# Editing a minibinder against 7,8-dihydroneopterin aldolase

The target was 7,8-dihydroneopterin aldolase from the PVC group of bacteria.

Target sequence: MNERNQPNWLSGSVVRQDLADWIHLRRLEVGCVLGVYPRERKRRRTVWMDVALAVDTRRAAQSDRLEDTLNYEQIESAVIEVAQEGKFHLVEALASAVAEVCLAWTGVRAVRVVVDKPKALTQTASVAVEIYREKGKAAPSGG

Starting binder sequence: GPTPQEKEALRKRIKKIIAVIAKVIKKIQKTKKAGASEENKAKVDGLKQSLAPIISLLISAIIKYLQ

Predicted structure:
């Protein structure tokens, strides 16, 4: 009885119902255009990203074959090119575009993206946006 | 289906994704013209690897636009 009466807030917000394996791309450094000011539109700046990909790693762990490791290299390359050639104005837009390209990759069930724009403010070392997206679920903000 | 405002946003996103793909292809061509060094071959390989996920993103955006 008590196990079935847990409050919705315990079951819904930070609890993941599925255990997922995660591949982390940590501290990906990209020189790209990011920002709205005219001087920002003309120069690449350093942007840092952390990308976590929810995937099933069991097959790669059993096979120990190189073709399974190449998938995250494709995602890294795609993330770099999206950031560099996308020339986004908003950190939120860049983060969303990175999440979308990761979710287009076969086998990625969910993605967490942090985009860190250093020296965006005078007294703050950086401004960062963190987002989370799942493949195949309706966007919570639209509903 | 998407609202007129959502369709406009999708159209702008699709145009941007196409521009990214075109620039990646141009980078590949430019790198090949710069020579067949091992560094250039590795750069071409990375650029080619980026295309599949970005093209998948384009297809997804077009499908949403056509809903």

None of these binders was made or tested, so every structure and binding outcome below is a computed prediction.

## 1. Gln49Glu

The first candidate carried Gln49Glu, and predicted binding declined. Gln49, on the binder's second helix, had rested against the target's Gln74. Glutamate has nearly the same shape but adds a negative charge, which may have been unwelcome beside an acidic stretch of the target. No reliable bound structure emerged to check that idea, and the starting sequence remained the working design.

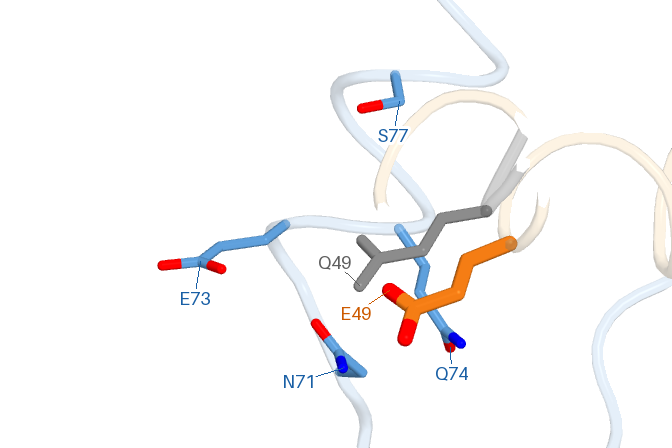
Gln49Glu near target Asn71, Glu73, Gln74 and Ser77, with the old side chain in gray, the new one in orange and target residues in blue. Dashes in these pictures mark polar contacts in a single prediction; only those that persist from model to model count as bonds in the text.

## 2. Ser50Phe/Ile54Leu

Ser50Phe/Ile54Leu behaved as a severely compromised binder in the predictions. On the second helix, Ser50 had fitted against target Ser77, Ala78 and Glu81, while Ile54 had met Ala78 and Val82. The candidate could not be placed with confidence. A rigid ring may have crowded the site, or leucine's different branching may have spoiled the fit, but the two effects could not be separated.

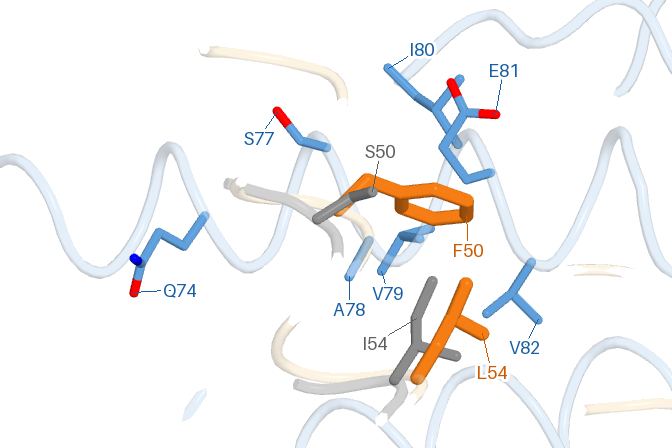
Ser50Phe/Ile54Leu laid onto the earlier design's pose, beside target Ser77, Ala78, Glu81 and Val82.

## 3. Ile54Asn

Between the working design and Ile54Asn, the better predicted binder was the working design. Isoleucine had given the target's Ala78 and Val82 a hydrophobic partner. Asparagine's amide is costly to bury without hydrogen bonds, a plausible reason why this candidate found no convincing bound arrangement.

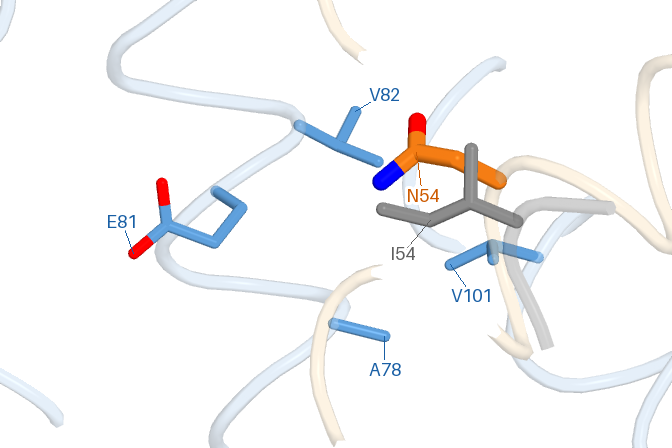
Ile54Asn laid onto the earlier design's pose, with target Ala78, Glu81, Val82 and Val101.

## 4. Pro53Met

With Pro53Met, the modelled association seemed to deteriorate. Pro53, in the second helix, had held its compact ring against target Gln74 and Ala78. Methionine is also nonpolar, so the loss suggested that proline's shape, or its effect on the helix backbone, mattered. The new complex was too uncertain to say which.

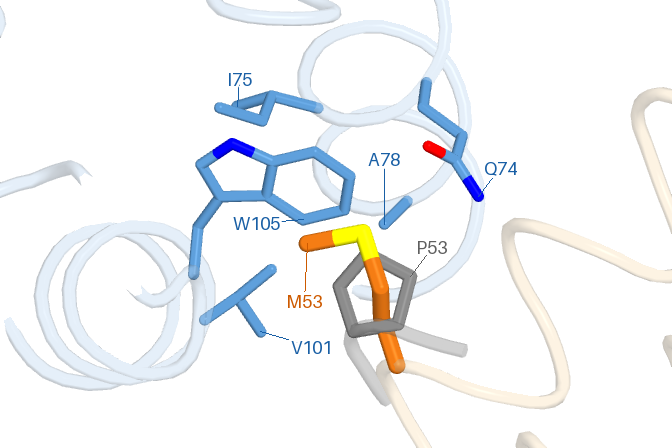
Pro53Met among target Gln74, Ile75, Ala78, Val101 and Trp105.

## 5. Lys23Arg/Gly46Ser

Calculations indicated that Lys23Arg/Gly46Ser favored complex formation. On the first helix, Lys23 had leaned on target Glu85, close to the like charge of target Lys87. Arg23 kept both neighbors, adding a hydrogen bond to the Glu85 backbone and direct contact with Lys87. On the second helix, Gly46 had only grazed target Ser77, whereas serine formed a hydrogen bond with it.

Either new bond could have helped offset the lost contact between binder Ser56 and target Ala104. Both edits entered the working design.

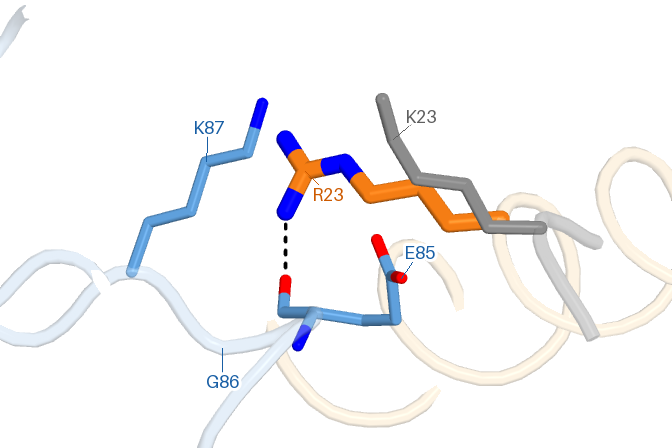
Lys23Arg beside target Glu85, Gly86 and Lys87.

## 6. Arg23Lys/Pro53Gln

The next candidate carried Arg23Lys/Pro53Gln, and predicted binding fell sharply. It gave up the arginine that bonded to the target's Glu85 backbone, along with the proline that now sat against target Ala78 and Trp105. A polar glutamine may have suited that nonpolar patch poorly, but with two edits and no dependable structure, the cause stayed open.

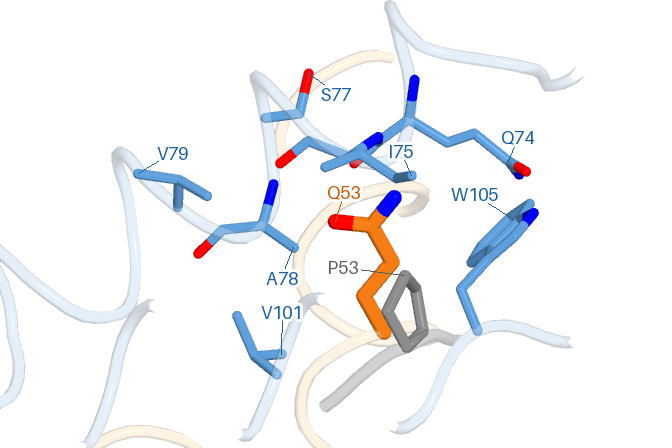
Pro53Gln laid onto the earlier design's pose, near target Gln74, Ala78, Val101 and Trp105.

## 7. Lys16Leu

Lys16Leu behaved as a greatly improved binder in the calculations. Lys16, on the first helix, had hydrogen-bonded to the backbone of target Gly86 and touched Phe88. Leucine lay against target Glu85 and Gly86 instead, and the whole binder shifted. Binder Ala19 now reached target Glu85, and binder Val20 gained target Glu81 and Val82. Binder Arg23 lost its bond to the Glu85 backbone but also moved away from the target's positive Lys87.

Leucine is easier to bury than lysine, and it probably let the helix settle into a better fit. The edit joined the working design.

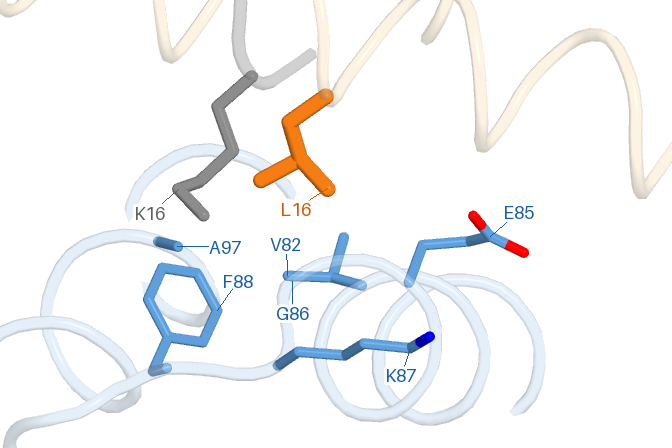
Lys16Leu with target Val82, Glu85, Gly86 and Phe88.

## 8. Arg23Lys

Of the working design and Arg23Lys, neither was clearly the better predicted binder. In the shifted arrangement, Arg23 had formed salt bridges with target Glu81 and Glu85. Lysine kept only the Glu85 bridge, while binder Leu57 picked up a contact with target Glu100. Either positive side chain seemed adequate here, and arginine stayed.

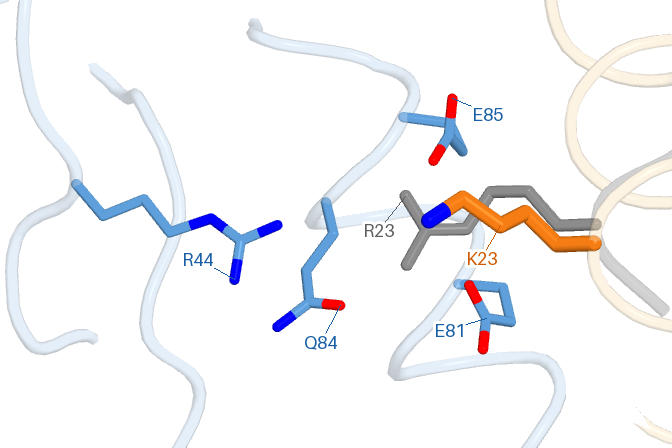
Arg23Lys near target Arg44, Glu81, Gln84 and Glu85.

## 9. Val20Leu/Arg23Glu

With Val20Leu/Arg23Glu, the modelled association seemed to deteriorate badly. Leu20 touched the same target residues as valine had: Glu81, Val82 and Glu85. Glu23, however, replaced two salt bridges with a negative charge beside target Glu81 and Glu85. Repulsion was the likeliest explanation, though leucine's extra bulk may have contributed.

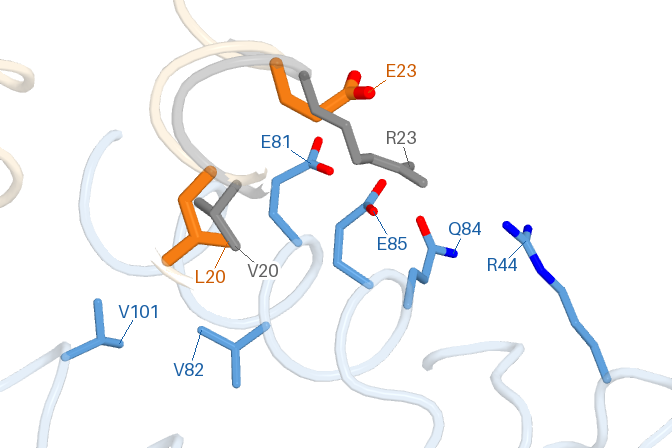
Val20Leu/Arg23Glu with target Arg44, Glu81, Val82 and Glu85.

## 10. Ala19His/Val20Asn

Calculations indicated that Ala19His/Val20Asn strongly disfavored complex formation. These two small nonpolar residues of the first helix had both touched target Glu85, with Val20 also covering Glu81 and Val82. Their replacements yielded no trustworthy placement. Histidine may have been too large, or asparagine too polar for a spot facing a valine.

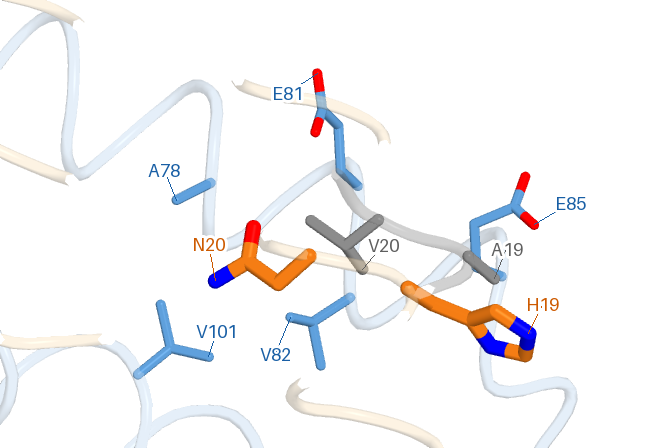
Ala19His/Val20Asn near target Ala78, Glu81, Val82 and Glu85.

## 11. Ser50Met/Ala61Tyr

The second helix received Ser50Met/Ala61Tyr, and predicted binding improved. In the working design, Ser50 had touched only target Gln74. Methionine's long, flexible side chain kept that contact and extended to target Ser77, Ala78 and Trp105. Farther along, Ala61 had lacked a steady partner, whereas tyrosine lay against target Glu100 and hydrogen-bonded to it.

Both edits enlarged the interface, so neither could take sole credit. They were carried forward together.

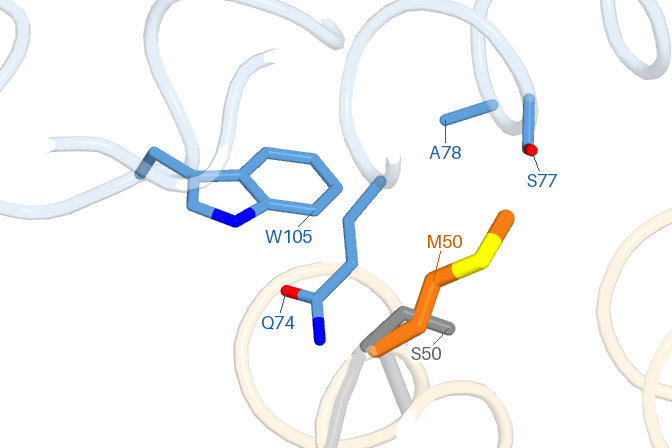
Ser50Met with target Gln74, Ser77, Ala78 and Trp105.

## 12. Arg23Lys/Lys26Arg

Arg23Lys/Lys26Arg behaved much like the working design in the predictions. Lys23 lacked arginine's hydrogen bond to target Gln84, but it kept salt bridges to Glu81 and Glu85 and avoided the like charge of target Arg44. Position 26, also on the first helix, made no lasting contact with either side chain. Charge again seemed to be what counted at position 23, and neither edit was kept.

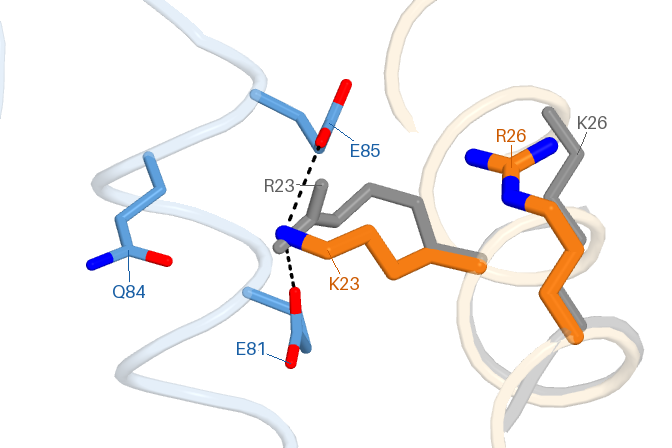
Arg23Lys/Lys26Arg with target Glu81, Gln84 and Glu85.

## 13. Glu6Lys/Ile54Ser

Between the working design and Glu6Lys/Ile54Ser, the working design was by far the better predicted binder. Position 6, early in the first helix, had no steady target contact before or after. Ile54 had pressed against target Trp105, and serine lost that contact, as did the binder's Met50. This pointed to a disrupted hydrophobic cluster, although an effect of the charge reversal could not be excluded.

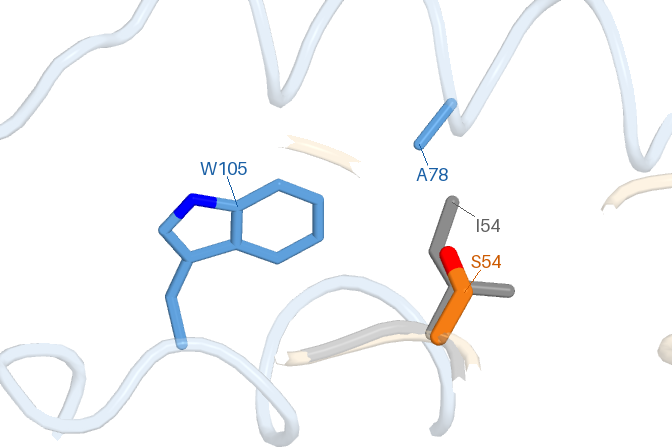
Ile54Ser beside target Ala78 and Trp105.

## 14. Ser46Asn/Gln49Glu

With Ser46Asn/Gln49Glu, the modelled association seemed to hold. Asn46 preserved serine's hydrogen bonds to target Gln74 and added one to Asn71. Glu49 lost glutamine's bond to Gln74 and only brushed those two target residues. Elsewhere, binder Leu16 and Leu57 gained contacts while Arg23 lost its bond to target Gln84.

The gains and losses may have cancelled. Gln49Glu alone had lowered predicted binding in the first candidate, but in a different sequence and before the binder shifted. The working design was unchanged.

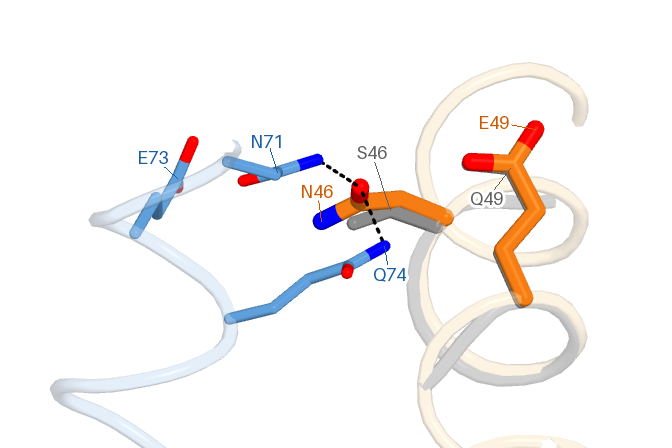
Ser46Asn/Gln49Glu near target Asn71, Glu73 and Gln74.

## 15. Glu6Leu

Calculations indicated that Glu6Leu was roughly neutral toward complex formation. Neither side chain engaged the target consistently, so leucine apparently had nothing there to bury itself against. Binder Arg23 lost both its hydrogen bond to target Gln84 and its unfavorable closeness to target Arg44. The edit was not retained.

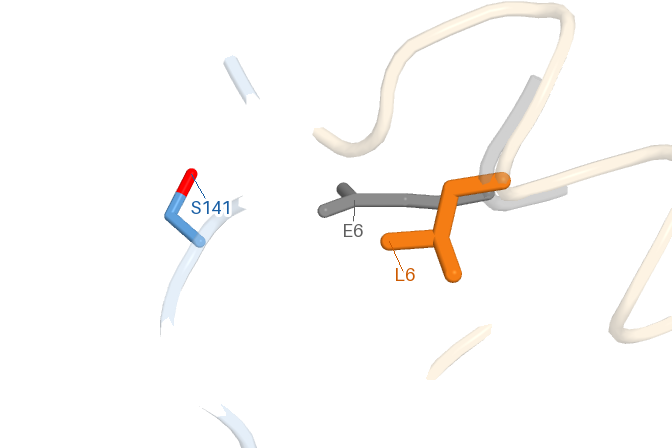
Glu6Leu with target Ser141.

## 16. Pro53Asp

The binder received Pro53Asp, and predicted binding dropped steeply. Proline had nestled against target Ala104 and Trp105. Aspartate still touched Trp105 and even hydrogen-bonded to it, but it left Ala104, and binder Ile54 lost its hold on the tryptophan. New contacts from binder Arg13 and Leu57 did not make up the difference. Placing a charge on this nonpolar patch probably cost more than the hydrogen bond returned.

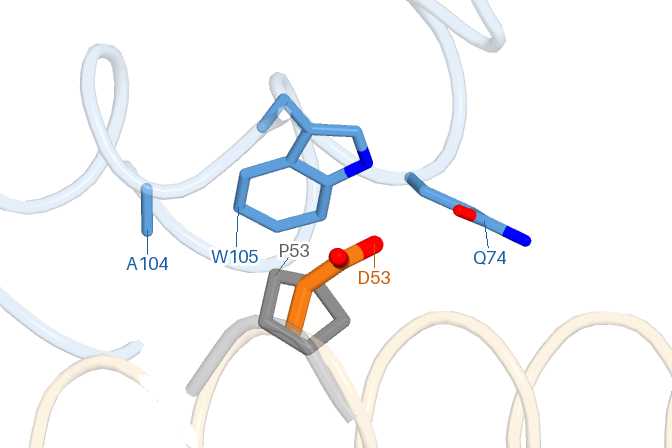
Pro53Asp beside target Gln74, Ala104 and Trp105.

## 17. Met50Gln/Pro53Gln

Met50Gln/Pro53Gln behaved as a compromised binder in the predictions. Gln50 hydrogen-bonded to target Ser77 and the Gln74 backbone but gave up methionine's contact with Ala78. Gln53 bonded to the backbone of target Thr106 but gave up proline's contact with Ala104. Both still touched target Trp105. Amides must shed water to form such bonds, which may explain why they were poor substitutes for nonpolar packing.

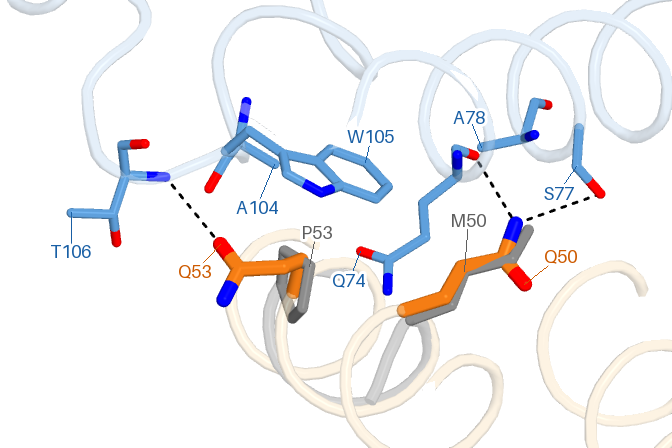
Met50Gln/Pro53Gln with target Gln74, Ser77, Ala78, Ala104, Trp105 and Thr106.

## The final design and what the target wants

The best design overall was candidate 11, which differed from the start by Lys16Leu/Lys23Arg/Gly46Ser/Ser50Met/Ala61Tyr. Its predicted binding was far better than the starting binder's, and its interface was modelled with confidence.

Final sequence: GPTPQEKEALRKRIKLIIAVIARVIKKIQKTKKAGASEENKAKVDSLKQMLAPIISLLISYIIKYLQ

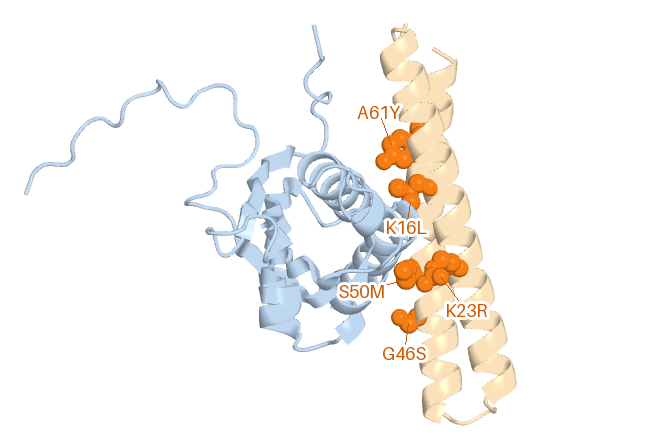
The final complex, with the target in pale blue, the binder in pale orange and side chains that differ from the start as orange spheres.

On the binder's first helix, the predictions favored nonpolar side chains at positions 16, 19 and 20, lying along the target surface formed by Glu81, Val82 and Glu85. Leucine at 16 gave the one large gain traceable to a single edit. Position 23 called for a positive charge facing those glutamates, with arginine and lysine about equal. Binder Lys27 and Arg13 added salt bridges to target Glu81 and Glu100, respectively, though neither was varied.

On the second helix, the predictions favored a hydrophobic cluster of Met50, Pro53 and Ile54 around target Trp105, with binder Leu57 on target Val101. Hydrogen-bonding groups flanked it: positions 46 and 49 faced target Gln74, and Tyr61 faced target Glu100.

The predictions argued against a negative charge at 23, polar replacements in the hydrophobic cluster and, less certainly, larger or more polar residues at 19 and 20. Every candidate that replaced Pro53 fared worse, even those that formed new hydrogen bonds.